# Shaping a minibinder against a cyclic nucleotide-binding domain

The target is a cyclic nucleotide-binding domain protein from an unclassified Synechococcus. Its site is largely helical, with hydrophobic and polar stretches and adjoining strands and loops. The binder has 71 residues and meets it with two helices. All structures and outcomes here are computed, and none comes from an experiment.

Target sequence: MLPPSTLPTPVELFADQQDGDLLTYPTGGLVFRVGDPVDAIYALQRGMVELSTEGEPGKLRYSAGEIFSYEDLAGSRLVHSHDATALTPVEVVRLPKARFVELILRHPTIVLALLERQHSRLREQRLEARHYY

Starting binder: SEPEEKMVELILELIISWILIDLLMAALKNASPEDRRLIRRIVREVKRENREVIEALYRLARRIRREAERG

Predicted starting complex, target first:
């Protein structure tokens, strides 16, 4: 069990960065497309975004308070592998990749918060999977 | 199909878990001893959930195989 946090949330940390850009999208808008250069990480302030790609049967959804697009950091790929589509009106803070790396080195608590959220996502998805077997 | 969709989604979530663990391990270089203990505990909990997700993947794969044998 983690101690209570008095620190800013990951989205708040992104919003406080000098290089963070606030961007808005209408429902159906594309935050990025398959093939776009991977040059930023996105913090979702409002709304819902869905990551999908043609030929892949599953889709990932992110809601307010979550960060997405860091999954492309692990590969040798220089381009996005999924479209990110706004399912609602969306507000994101876009942070350049180099700034995100610097941020997590200064504030390891952001990675802890991301892991806590990922743990919750895995648990939710596992419990949901029981409906299909 | 729905079992295939869920299986892909779980695989993607597992990949994200590994990326975040790798990022956290890099951040440990500057962490205090207290923070390191907390971080290692969280990593164990995430790895335990990962194992349960792998079990769910086996069950989904079996379901998909059974459907393929019928069709």
């Amino acid at each position: 069990m983690l101690p209570p946090s008095t620190l800013p949330t990951p989205v708040e940390l992104f919003a406080d960065q000098q290089d963070g850009d606030l961007l808005t999208y209408p429902t159906g808008g594309l935050v990025f497309r398959v093939g776009d250069p991977v040059d930023a990480i996105y913090a979702l302030q409002r709304g819902m975004v869905e990551l999908s790609t043609e030929g892949e049967p599953g889709k990932l959804r992110y809601s307010a308070g979550e960060i997405f697009s860091y999954e492309d950091l692990a590969g040798s790929r220089l381009v996005h592998s999924h479209d990110a589509t706004a399912l609602t009106p969306v507000e994101v803070v876009r942070l350049p990749k180099a700034r995100f790396v610097e941020l997590i080195l200064r504030h390891p608590t952001i990675v802890l918060a991301l892991l806590e959220r990922q743990h919750s996502r895995l648990r939710e998805q596992r419990l949901e999977a029981r409906h299909y077997y | 199909s729905e079992p295939e969709e869920k299986m892909v989604e779980l695989i993607l979530e597992l990949i994200i878990s590994w990326i975040l663990i790798d990022l956290l391990m890099a951040a440990l270089k500057n962490a205090s001893p207290e923070d390191r203990r907390l971080i290692r505990r969280i990593v164990r909990e995430v790895k335990r959930e990962n194992r349960e997700v792998i079990e769910a993947l086996y069950r989904l794969a079996r379901r998909i195989r059974r459907e393929a044998e019928r069709g």

Each step replaces binder residues in the current lead, the best design so far.

## 1. L10R, S17K and E52M

Binder L10 rests on target Q125, S17 grazes L115, Q118 and L122, and E52 meets R126. What do these replacements bring?

The variant is a far poorer predicted binder, with no reliable docked position. New positive charges near target R121 may be unwelcome, though no replacement is tested alone.

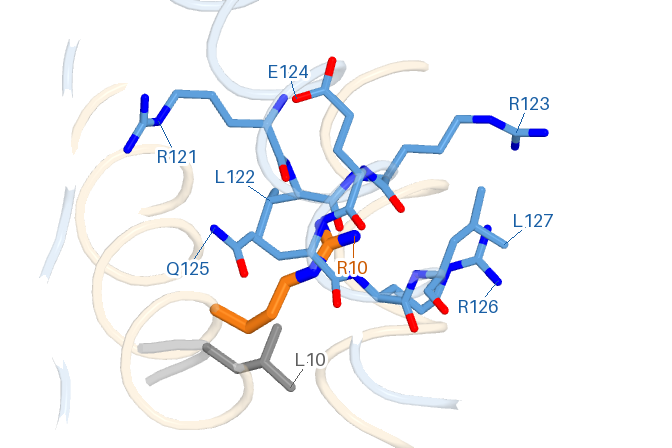
L10R overlaid on the earlier pose near R121 and Q125, with the old side chain gray, the new one orange and target residues blue. Dashes in these pictures mark polar contacts in a single prediction; the description keeps to bonds found in a majority of the models.

## 2. L20V

Binder L20 contacts target Y70, L114, L115 and Q118. Can valine stand in?

Predicted binding is much weaker, and the model finds no convincing pose. Shorter, beta-branched valine probably fits this hydrophobic patch poorly and favors a helix less.

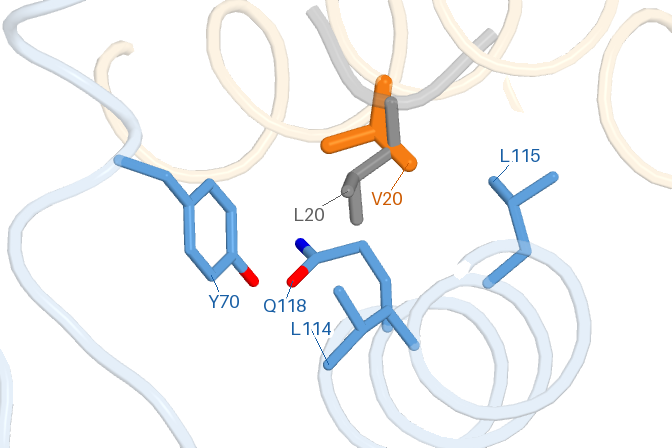
L20V overlaid on the earlier pose, with target Y70, L114, L115 and Q118.

## 3. L38A, I42V and E52L

In the second helix, L38 brushes target P3, I42 touches L115, and E52 lies against R126. How does this combination fare?

It is a better predicted binder and becomes the current lead. V42 reaches target L112, L115 and E116, L52 keeps R126, and A38 has no stable contact. Binder P3 and A56 gain target Y132 and Y133, respectively. Smaller side chains may let the helix settle closer, but the credit is shared.

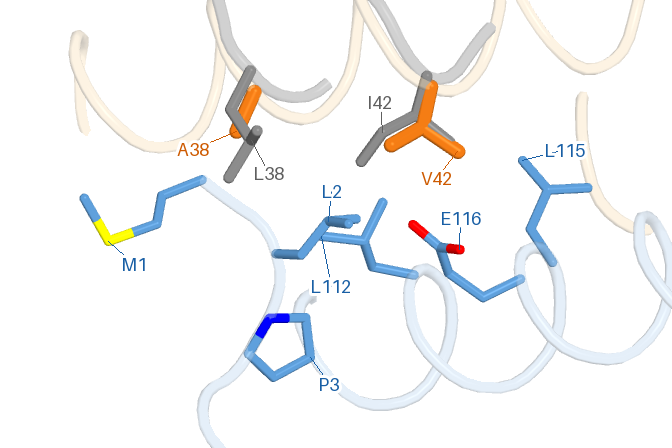
I42V and L38A, with target P3, L112, L115 and E116.

## 4. L23A, E49K and R59L

Binder L23 touches target I104, and R59 touches Y133. E49 lies against H119, L122 and R123 and forms a salt bridge with R126. What happens when all three change?

The design is predicted to bind far more weakly and has no dependable pose. Lysine facing target arginines is a plausible cause, although the other replacements may contribute.

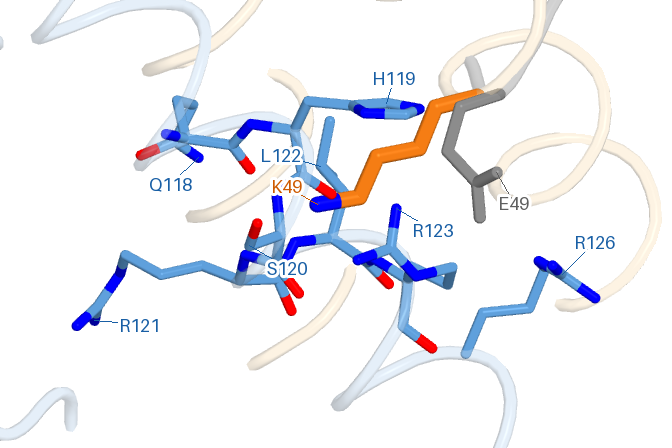
E49K overlaid on the earlier pose, with target H119, L122, R123 and R126.

## 5. E5Q, K6Q and L10A

Binder E5 meets target P57 and G58. K6 hydrogen-bonds to Q125, pairs with E128 and lies along A129 and Y132, while L10 touches Q125. Do neutral replacements suit this end?

A much poorer predicted binder results. Q5 keeps only P57, and A10 still touches Q125. Q6 hydrogen-bonds to Q125 but cannot form the salt bridge, which may explain part of the drop.

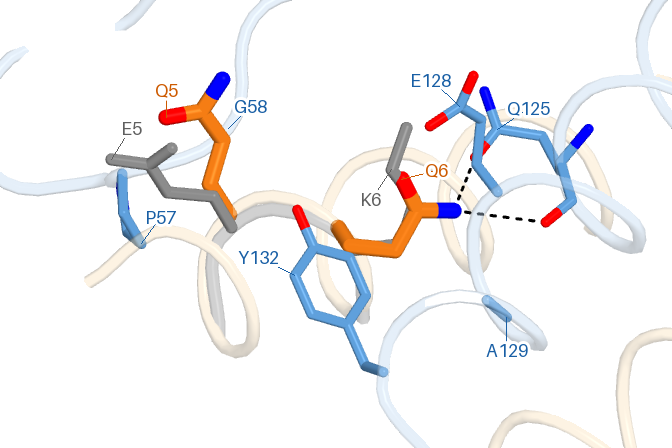
K6Q and E5Q, with target P57, G58, Q125 and E128.

## 6. L12M and L24F

Binder L12 sits on target L60, and L24 on V111 and L112. How are methionine and phenylalanine received?

The pair is predicted to bind more tightly and is carried forward. M12 adds target H82, while F24 spans I104, V111, L114 and L115. Binder L20 gives up L114 and L115. The aromatic ring plausibly fills this hydrophobic surface better, though methionine may also help.

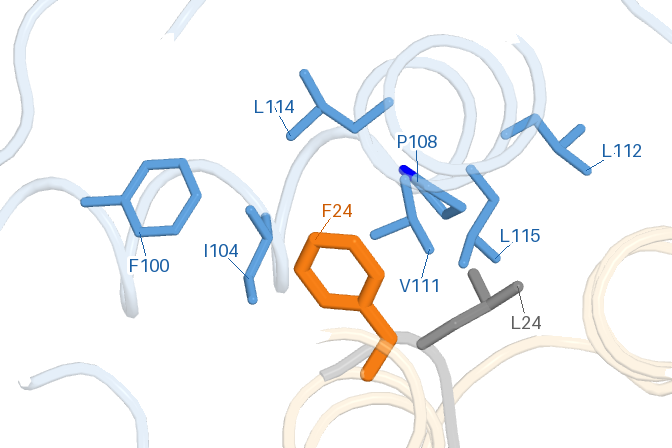
L24F among target I104, V111, L112, L114 and L115.

## 7. L28A, E34R and R63A

Binder L28 touches target V111, and E34 has no lasting contact. R63 lies on Y133 and hydrogen-bonds to the backbone of Y132. How much do these side chains matter?

Predicted binding is about the same, so the current lead stays. A28 and R34 make no stable contact, and A63 keeps only Y133. The lost interactions appear dispensable in this combination.

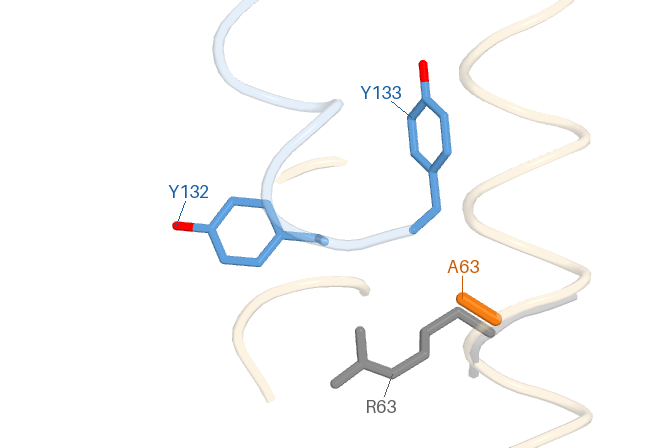
R63A beside target Y132 and Y133.

## 8. E2F, M12T and L20Y

Binder E2 touches target Y132, M12 spans L60 and H82, and L20 meets Y70 and Q118. What do two aromatics and a threonine do?

They make a far poorer predicted binder. F2 keeps Y132, T12 loses H82, and Y20 adds L114. Given step 2, position 20 may need leucine's particular shape, but the shorter residue at 12 could also be responsible.

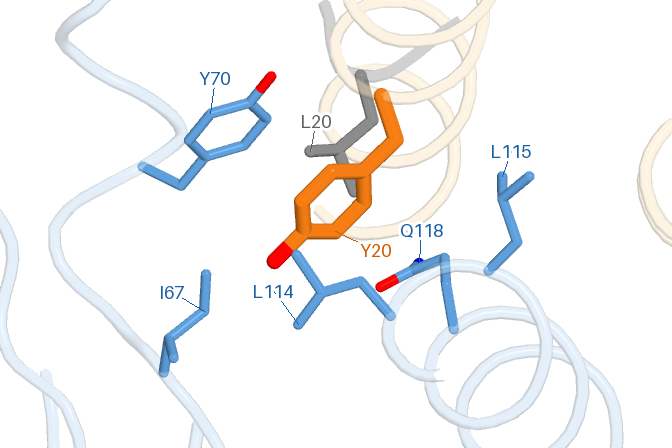
L20Y with target Y70, L114, L115 and Q118.

## 9. E4N and K6L

Binder E4 has no stable contact, while K6 bonds with target Q125 and E128 and touches A129 and Y132. Can asparagine and leucine take their places?

This variant is predicted to bind more weakly. N4 grazes P57. L6 lies against E128, A129 and Y132 without the hydrogen bond or salt bridge. As in step 5, losing lysine's charge is a likely cost.

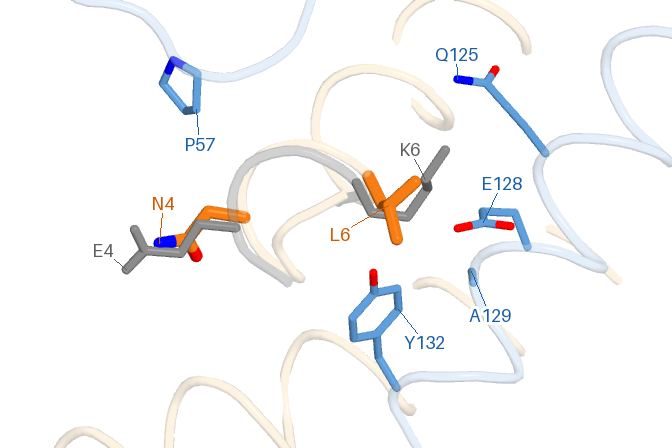
K6L and E4N, with target P57, Q125, E128 and Y132.

## 10. E9Y

Binder E9 runs along target G58, K59 and L60, hydrogen-bonding to the K59 backbone. What does tyrosine do here?

Predicted binding falls steeply. Y9 touches only K59, without the hydrogen bond, and binder V8, M12 and E13 lose contacts too. The bulky ring probably disturbs the fit against the target loop.

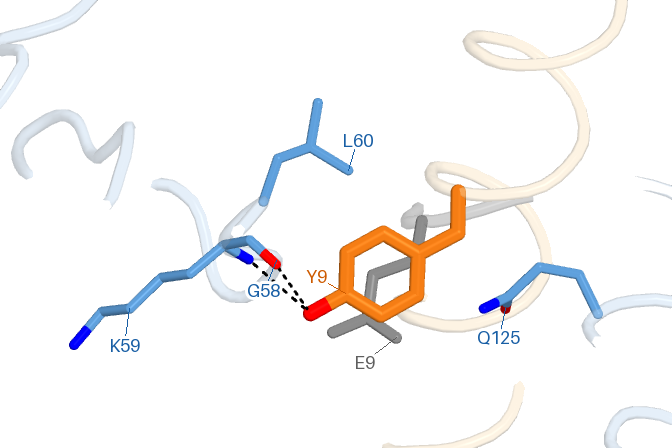
E9Y beside target G58, K59 and L60.

## 11. E13H and E34W

Binder E13 touches target L60, forms a salt bridge with R121, and hydrogen-bonds to Q118 through both backbone and side chain. E34 has no steady partner. What follows from placing rings at both?

The outcome is a much poorer predicted binder. H13 adds Q125 but loses the salt bridge and the side-chain bond to Q118. Since W34 makes no stable contact, position 13 is the likelier cause.

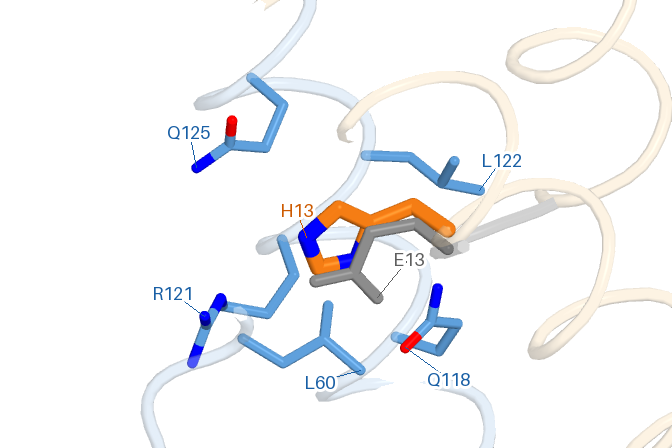
E13H with target L60, Q118, R121 and Q125.

## 12. E4K, E13D and L28F

Binder E4 lacks a stable contact, E13 links target L60, Q118 and R121, and L28 touches V111. How does the design respond?

It is predicted to bind far more weakly. K4 brushes P57, and F28 adds P108. D13 keeps the hydrogen bonds and salt bridge but no longer packs against L60 or R121. Glutamate's length may matter alongside its charge, though the replacements cannot be separated.

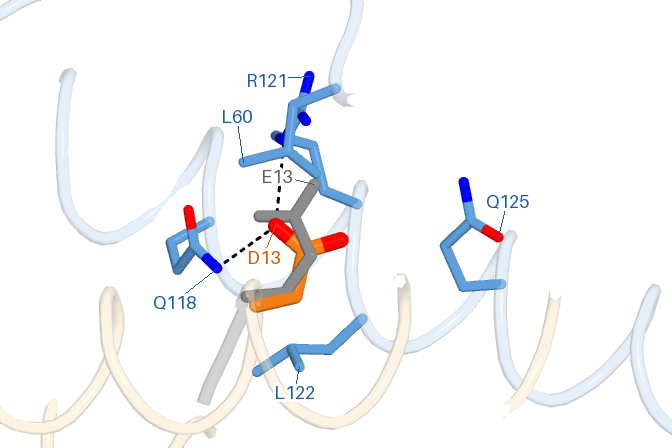
E13D with target L60, Q118 and R121.

## 13. E9R

Binder E9 lines target G58, K59 and L60. Does arginine suit that spot?

The variant is a poorer predicted binder. R9 keeps the bond to the K59 backbone and reaches Q125, leaving G58 and L60. A long, positive side chain may sit badly near the target's lysine.

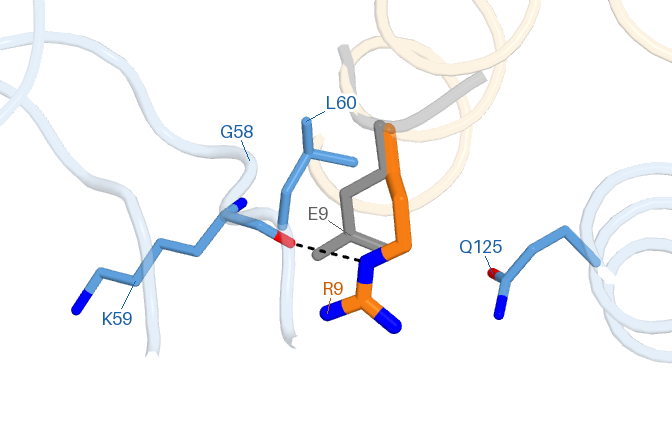
E9R with target G58, K59, L60 and Q125.

## 14. A27L

Binder A27, late in the first helix, touches target I104. Is there room for leucine?

The design is predicted to bind more tightly and becomes the current lead. L27 covers target V101 as well as I104, and binder L28 gains I104 and P108. Leucine likely buries hydrophobic surface that alanine cannot reach.

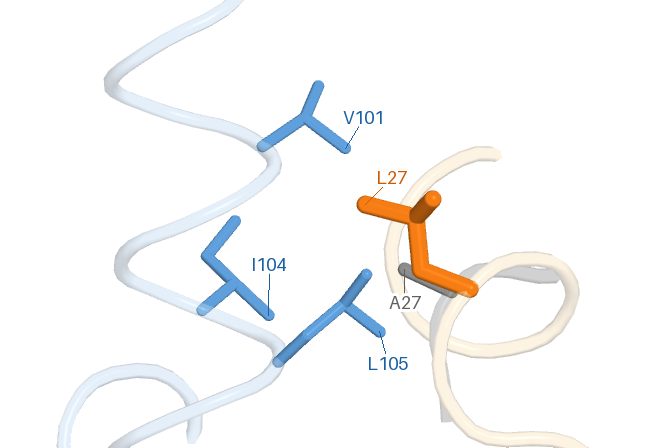
A27L beside target V101, I104 and L105.

## 15. E5D and V42T

Binder E5 contacts target P57 and G58, and V42 contacts L115 and E116. What is the effect of these closely related side chains?

Predicted binding weakens. D5 keeps only P57, and T42 only L115. Shorter reach at the loop, a hydroxyl against a hydrophobic patch, or both could be responsible.

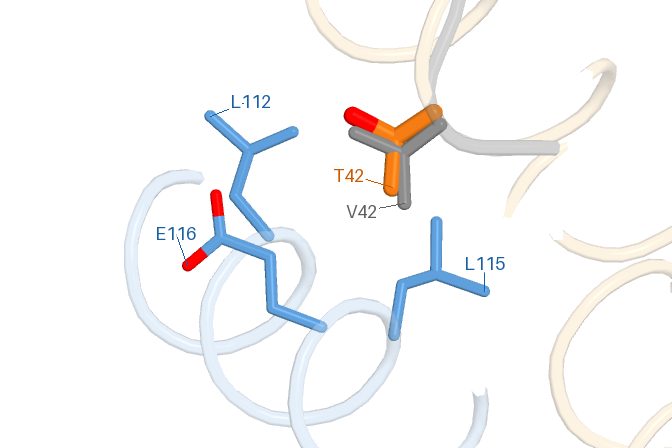
V42T with target L112, L115 and E116.

## 16. E9S

Binder E9 still lies along target G58, K59 and L60. What about a small polar residue?

Predicted binding is essentially unchanged, and the current lead stays. S9 retains the K59 backbone bond without the packing, while binder V8 and M12 gain G58. Negative charge thus seems unnecessary, and tyrosine and arginine probably suffer from bulk or, for arginine, positive charge.

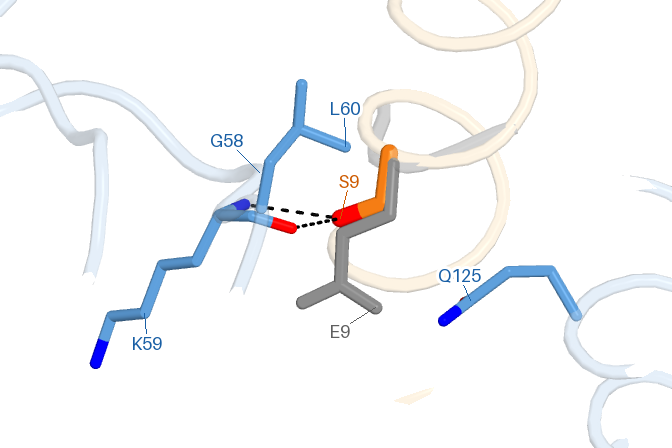
E9S beside target G58, K59 and L60.

## 17. E9S and R63A

Binder E9 and R63 hydrogen-bond to the backbones of target K59 and Y132, respectively. What if both are shortened?

The variant is about level in predicted binding and is not kept. S9 preserves its bond, while A63 only touches Y133. As in step 7, the Y132 bond seems to add little.

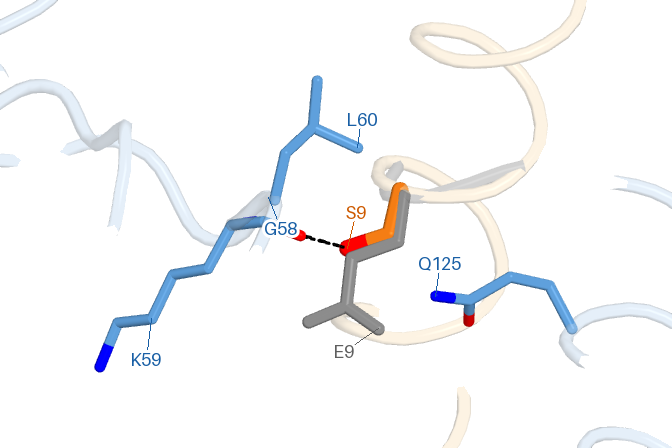
E9S with target G58, K59, L60 and Q125.

## The resulting design

The best design comes from step 14 and carries L12M, L24F, A27L, L38A, I42V and E52L. It is a far better predicted binder than the start, with a confidently modelled interface.

Final binder: SEPEEKMVELIMELIISWILIDLFMALLKNASPEDRRAIRRVVREVKRENRLVIEALYRLARRIRREAERG

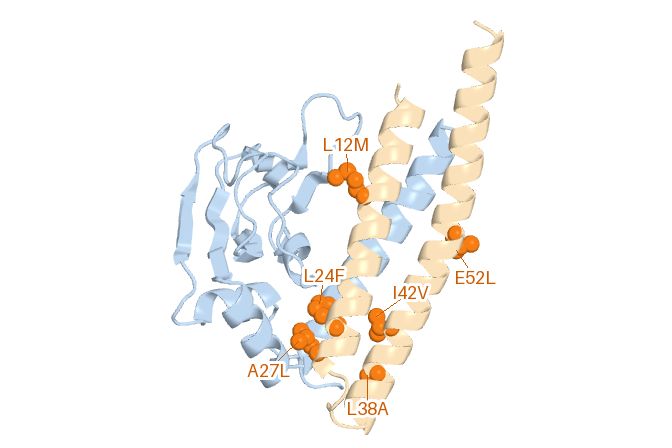
The whole final complex, with the target pale blue, the binder pale orange and side chains that differ from the start as orange spheres.

## What this target wants

The predictions favor hydrophobic coverage of target V101, I104, V111, L114 and L115, supplied by binder F24 and L27. They favor leucine at binder position 20, against target Y70 and Q118. M12 near target L60 and H82, and V42 near L115, also belong to favored combinations.

Complementary charges appear to carry the polar stretch: binder K6 with target E128, E13 with R121, and E49 with R126. That evidence comes from combined replacements. Binder position 9 accepts glutamate or serine, both bonding to the target K59 backbone, while position 63 tolerates alanine.

The predictions argue against valine at binder position 20 and tyrosine or arginine at 9. More tentatively, they discourage removing the charge at 6, altering E13, or reversing the charge at 49.